Interviewer: The target is ribonuclease H from Paracoccaceae: MNKAMTAALPPVPTCIVIYTGSSCQTQSEVGGHAAILCRYIDGELAKRMDRTGGDAQTTNNRMDMVAVIEGLKQIKLDEALPIFIVCGAQIIVRGMTEWLPGWIAKGWCNGKGEKIGNVDLWQEIIELCNGLNVTFLHASGHSGGPLQEEAHRLAVKARGQRKTRNVKFIKGEPA

The starting nanobody, numbered sequentially along its chain, is: EVQLVESGGGVVQPGGSLRLSCVASRISISNLVMAWYRQTPGNQRDWLATIADNDNTYYADSVKGRFTVSRDNAKNTVYLQMNSLRPEDTALYYCRDANSDYWGQGTLVTVSS

Predicted starting complex, target first:
């Protein structure tokens, strides 16, 4: 019995899980992002694809959101499987699950009437989720498991790349 | 550390019903994705049901229509209502916090005539 395999169990056996990671060097503002997309069928990993990219001038929050966006862009139109997006950043999960209605009602402004940050990215995430069954999960510490940790490592490695690229299909190439 | 405690298992005749509970401590379940699994000796844990933080539910084909997952955030408890029980439902039943991958100790259900 291999205990390492239990750390990667999906929330439901047949679904898509997108593990997201980011990194940004504060002084240089050089950032990286990563999304590891895993399609599970009956509890077995059927397909894995990694997306990574960089930005020469960015922030951690923007890279977290770009990781989500780049993962969602790989999802086909009319995907019927549930999609779980694993985020290390609580701001994305709380934004999508509790803050959005208030922001939209106030024209994307905080309580002082100031525009909230990253409205462009929030709006893009909303648009990409339209028509899909998406759930956002926060995973802190080791709770996201090896793939969440790997998404972070890929993001660190990707810092400074000028554009997003698919790294490779790791398992279960398209039929 | 987070603790999940299952209860409500027991011995029941085929066709009977049981309600399992999973009480969480040191973590609120209100924003968690929670799941139920079961295990028979010598086998991997089988997934049964998942309830997402938005209350969307998912079921294994083997239990769909017979089992219902629900939660009561005020009691910090997830439930599994099991109806029309069959001998093959005999197993140790676990709940899981899918966000943090914590598991309970399990509660035993025996379905026998």
């Amino acid at each position: 019995m291999n205990k390492a395999m239990t750390a990667a169990l999906p929330p439901v056996p047949t679904c898509i899980v997108i593990y997201t990671g980011s990194s940004c060097q504060t002084q240089s503002e050089v950032g990286g992002h990563a999304a590891i997309l895993c399609r599970y069928i009956d509890g077995e990993l059927a397909k894995r694809m990694d997306r990574t990219g960089g930005d020469a001038q960015t922030t951690n929050n923007r890279m977290d959101m770009v990781a989500v966006i780049e993962g969602l862009k790989q999802i086909k139109l009319d995907e019927a499987l549930p999609i779980f997006i694993v985020c290390g950043a609580q701001i994305i999960v709380r934004g999508m699950t509790e803050w959005l209605p208030g922001w939209i009602a106030k024209g994307w402004c905080n309580g002082k009437g100031e525009k909230i940050g990253n409205v462009d990215l929030w709006q893009e995430i909303i648009e990409l989720c339209n028509g899909l069954n998406v759930t956002f999960l926060h995973a802190s510490g080791h709770s996201g498991g090896p793939l969440q940790e790997e998404a972070h490592r890929l993001a660190v490695k990707a810092r400074g790349q000028r554009k997003t690229r698919n790294v490779k299909f790791i398992k279960g190439e398209p039929a | 550390e987070v603790q999940l405690v299952e209860s409500g298992g027991g011995v029941v005749q085929p066709g009977g019903s049981l309600r399992l509970s999973c009480v969480a401590s040191r973590i609120s379940i209100s924003n968690l994705v929670m799941a139920w699994y079961r295990q028979t000796p010598g086998n991997q844990r089988d997934w049964l049901a998942t309830i997402a933080d938005n209350d969307n539910t998912y079921y294994a084909d083997s239990v769909k229509g017979r089992f219902t997952v629900s939660r009561d955030n005020a009691k910090n408890t997830v439930y599994l209502q099991m109806n029309s029980l069959r001998p093959e439902d005999t197993a140790l039943y676990y709940c899981r916090d899918a966000n943090s991958d914590y598991w309970g100790q399990g509660t035993l259900v025996t379905v026998s005539s």

Designer: None of these binders has been made or tested, and all structures and binding effects are predictions.

Interviewer: Is predicted binding better after N56Q in CDR2 and R96Y in CDR3?

Designer: No, far worse, with no reliable pose. The binder's N56 only grazes target N133, but R96 lies against target L9 and hydrogen-bonds to the backbone of L9 and P10. Tyrosine probably cannot reproduce those bonds, though either mutation could be responsible.

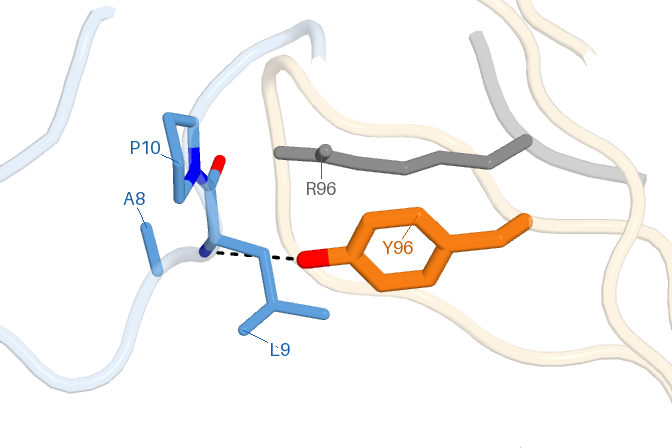
R96Y near target A8, L9 and P10, with old side chains gray, new ones orange and target residues blue. The close-ups each come from a single predicted structure, whose polar contacts are dashed; the text counts only contacts that most of the models share.

Interviewer: Is predicted binding lower or higher after R96F with N99D, also in CDR3?

Designer: Much lower, and the placement is uncertain. Phenylalanine's side chain cannot hydrogen-bond as R96 does. N99 rests on target L137 and bonds to the H138 backbone, where aspartate would lack the amide's donor group. Both losses could matter.

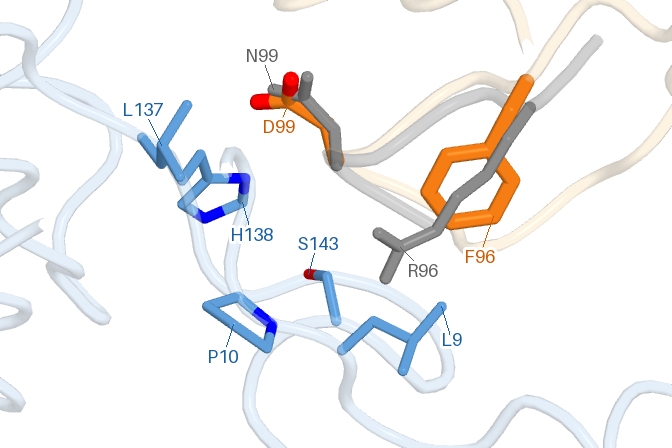
R96F and N99D near target L9, P10, L137 and H138.

Interviewer: Describe how the variant with V33D in CDR1 and Y58R in CDR2 should bind compared with the baseline.

Designer: Far more weakly, with no trustworthy pose. V33 touches target L137, while Y58 covers target V12, P82 and F84 and hydrogen-bonds to N133. Both mutations bring charge to largely nonpolar surfaces, which is probably costly.

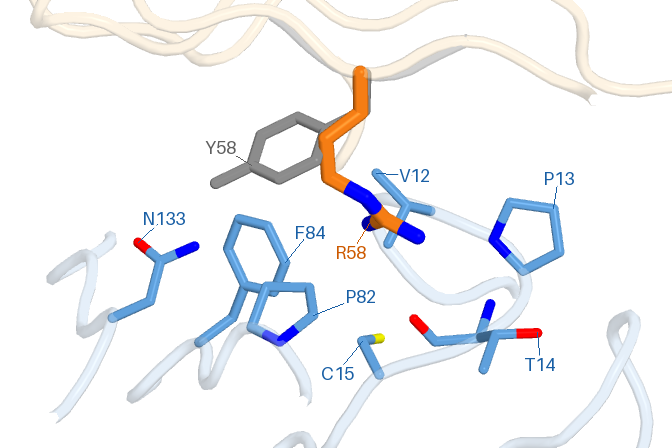
Y58R, overlaid on the baseline pose, near target V12, P82, F84 and N133.

Interviewer: Do N99R and D101I, both in CDR3, improve predicted binding?

Designer: No, it is much worse, and no clear pose emerges. D101 only brushes target A7. Long, charged arginine may not fit where N99 meets the target's H138 backbone, but this step cannot separate the mutations.

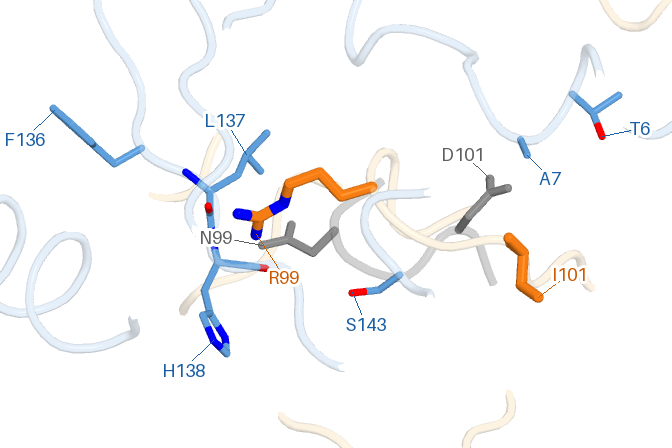
N99R and D101I, overlaid on the baseline pose, near target A7, L137 and H138.

Interviewer: Is computed binding lower or higher with V33W and D101Q?

Designer: Far lower, without a dependable pose. Tryptophan keeps position 33 nonpolar, but its bulk may crowd target L137, which the compact valine touches. Removing the charge at 101 could also contribute.

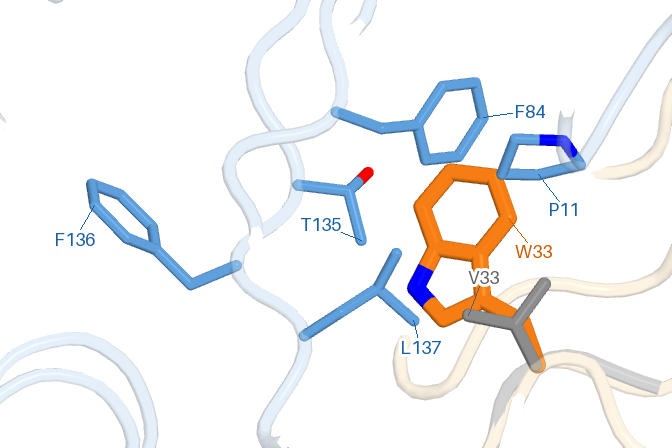
V33W, overlaid on the baseline pose, near target P11, F84 and L137.

Interviewer: How does Y58E alone compare with the baseline?

Designer: It is predicted to bind far more weakly, with no convincing placement, so this one mutation is enough to disrupt the model. Glutamate can accept hydrogen bonds, but it seems a poor replacement for a ring lying across target V12, P82 and F84.

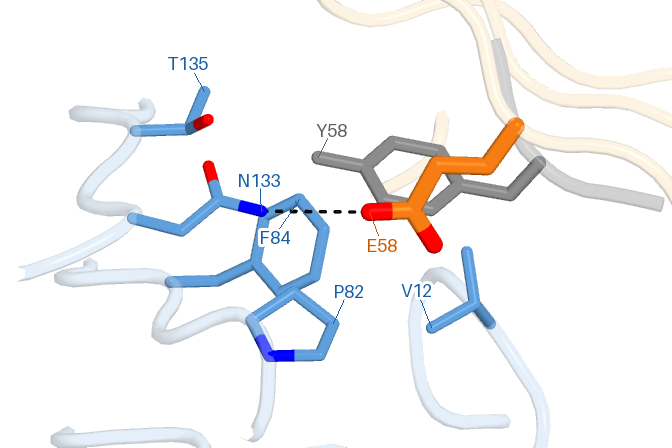
Y58E near target V12, P82, F84 and N133.

Interviewer: Is predicted binding better after Y58F with D101I?

Designer: No, much worse, and the pose is unresolved. Phenylalanine keeps the ring but lacks tyrosine's hydroxyl, so the bond to target N133 may matter. With D101I alongside, that remains an inference.

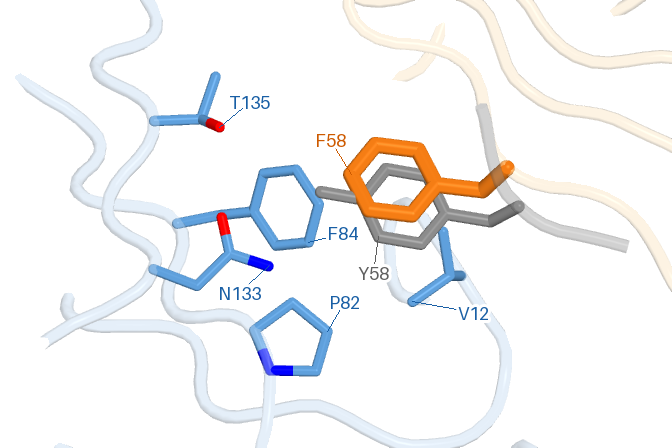
Y58F near target V12, P82, F84 and N133.

Interviewer: Do Y58N and D101E lower or raise predicted binding?

Designer: They lower it sharply, leaving no reliable pose. D101E keeps the charge near target A7. Asparagine at 58 can hydrogen-bond, but it is short and has no ring to cover the target's nonpolar patch. Tyrosine plausibly suits this site because it does both.

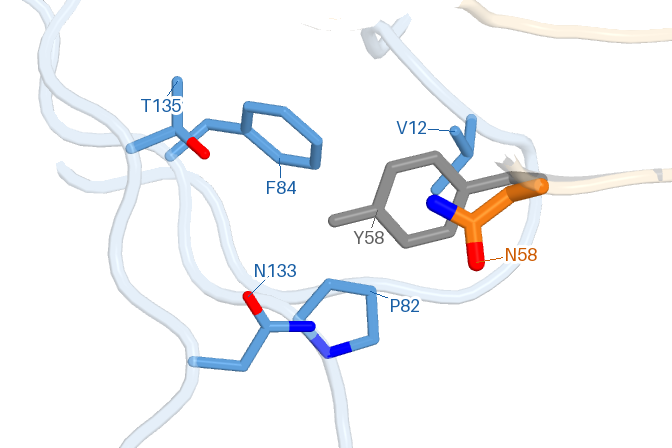
Y58N, overlaid on the baseline pose, near target V12, P82, F84 and N133.

Interviewer: Describe the expected binding of R96V with D101R against the baseline.

Designer: It is weaker, and the pose shifts. V96 still touches target L9 but loses arginine's backbone bonds. R101 hydrogen-bonds to target T6 and leans on A7 and L9.

Elsewhere, the binder's V33 and T50 gain contact with target P11, and its D53 bonds to the H138 backbone. Meanwhile T50 leaves target V12, Y58 leaves P82, and N99 loses its H138 bond. The new contacts apparently do not repay the lost ones.

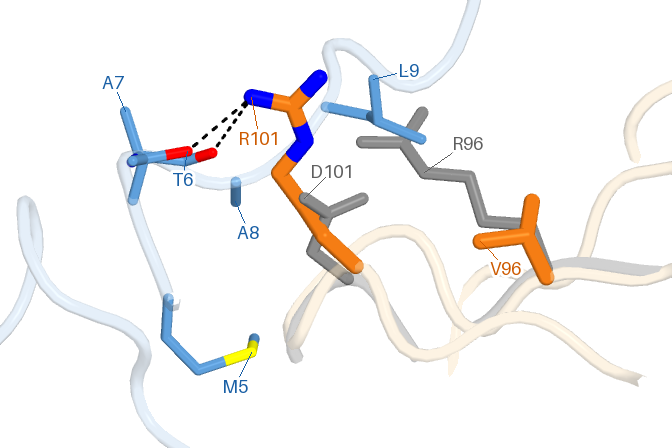
R96V and D101R near target T6, A7 and L9, with the old binder overlaid on the new pose.

Interviewer: Is modelled binding better after T50I in CDR2 with D101I?

Designer: No, far worse, with no credible pose. T50 touches target V12 and hydrogen-bonds to the P11 backbone. Isoleucine is larger and has no hydroxyl for that bond, though D101I again clouds the cause.

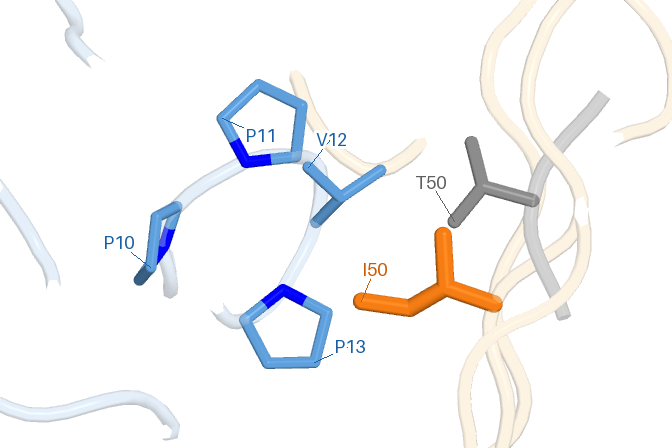
T50I near target P11, V12 and P13.

Interviewer: Is predicted binding lower or higher after S30R in CDR1?

Designer: Higher. Serine has no lasting contact with the target, whereas arginine forms a salt bridge with E98 on a target helix. Its reach and positive charge likely explain the gain. S30R joins the baseline.

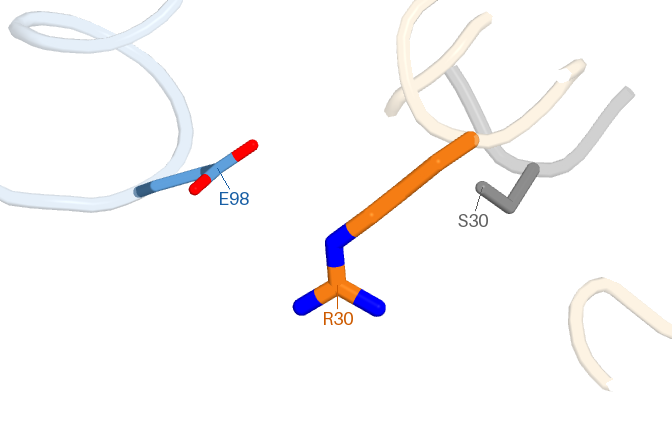
S30R near target E98.

Interviewer: How does R96K with D101A compare with that baseline?

Designer: It is expected to bind much more weakly, and its placement is unclear. D101 now just skims target K3. Lysine keeps the charge at 96 but lacks arginine's broad, flat donor group, which may be what the target backbone at L9 and P10 needs. D101A could share the blame.

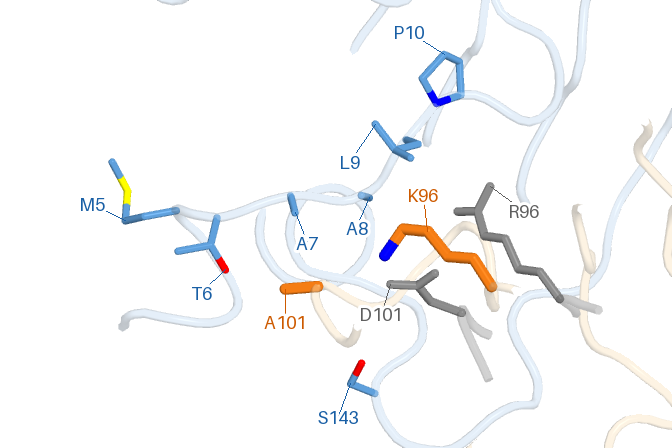
R96K and D101A near target A7, L9 and P10.

Interviewer: Is predicted binding better after D53N and N56I, both in CDR2?

Designer: Better, yes. D53 only grazes target V93, T97, T135 and F136, while N53 hydrogen-bonds to the backbone of F136, in a strand. A neutral amide able to donate may suit that spot. I56, like asparagine, scarcely reaches target N133. Neither mutation is isolated, and both carry forward.

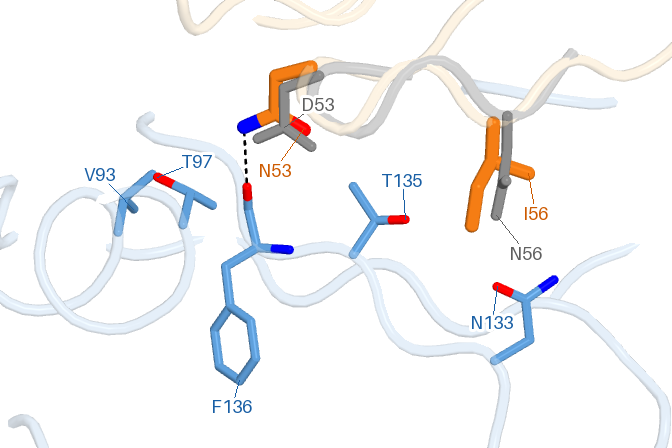
D53N and N56I near target V93, T97, N133, T135 and F136.

Interviewer: Is computed binding lower or higher with T50S and R96K?

Designer: Much lower. S50 keeps the bond to target P11 but loses contact with V12, presumably for want of threonine's methyl. K96 touches target L9 without arginine's backbone bonds. The binder's N99 also loses hold of target L137 and H138, so the damage extends beyond the mutated positions.

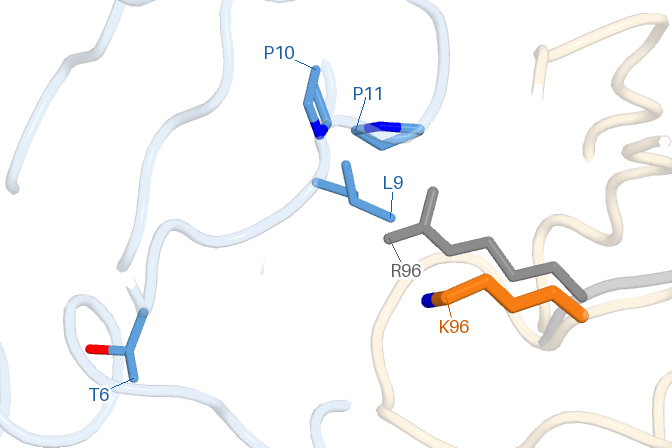
R96K near target L9, P10 and P11.

Interviewer: Describe how L32N in CDR1 with A98V in CDR3 should bind relative to the baseline.

Designer: More tightly. Neither leucine nor asparagine at 32 makes steady contact with the target, and the binder's residue 98 rests on target P11 before and after. Valine may fill that space better, but the contacts do not explain the gain. Both mutations enter the baseline.

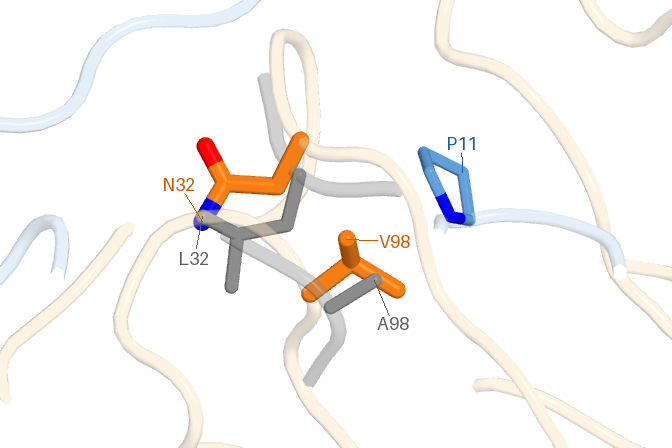
L32N and A98V, with target P11.

Interviewer: Is predicted binding better after N99L?

Designer: No, it's worse. Leucine keeps contact with target L137 and adds V86, but loses the H138 backbone bond. The binder's N31 also loses its hydrogen bond to target E98. The extra nonpolar contact apparently cannot make up for those bonds, so N99 stays.

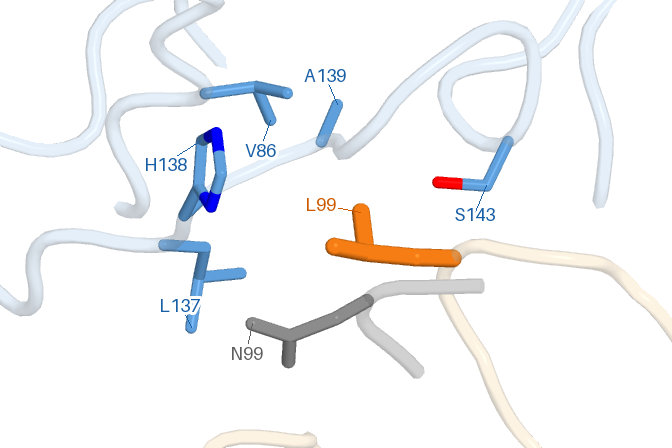
N99L near target V86, L137 and H138.

Interviewer: Which design is best overall?

Designer: The one carrying S30R, L32N, D53N, N56I and A98V, predicted to bind far better than the start, with a confidently modelled interface: EVQLVESGGGVVQPGGSLRLSCVASRISIRNNVMAWYRQTPGNQRDWLATIANNDITYYADSVKGRFTVSRDNAKNTVYLQMNSLRPEDTALYYCRDVNSDYWGQGTLVTVSS

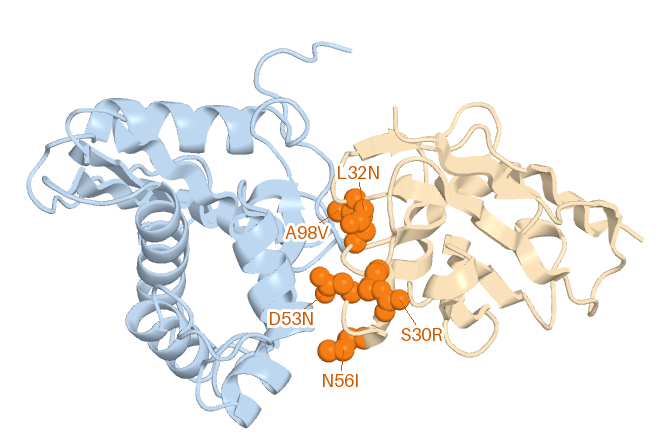
The final complex, with the target pale blue, the binder pale orange and the mutated side chains as orange spheres.

Interviewer: What does this target want from a binder?

Designer: The predictions favor nonpolar contact combined with hydrogen bonds to the target's backbone. Along the target loop from L9 to P13, the binder's framework residues Y37 and W103 meet L9, and W47 covers V12 and P13. Arginine at 96 bonds to the L9 backbone, valine at 98 rests on P11, and threonine at 50 offers a hydroxyl to P11 and a methyl to V12.

On the target's strands, they favor tyrosine at 58 for F84 and N133, compact valine at 33 against L137, and asparagines at 53 and 99 for the backbone of F136 and H138. Near target E98, arginine at 30 improves predicted binding, although in the final model it is the binder's N31 that clearly engages this helix, bonding to T97 and E98.

They disfavor replacing Y58 or making position 99 nonpolar. Replacing R96 even with lysine, changing T50, and adding charge or bulk at 33 also look risky, though that evidence comes from paired mutations. Every variant altering D101 fares worse too, but always with another mutation, so its own role remains unknown.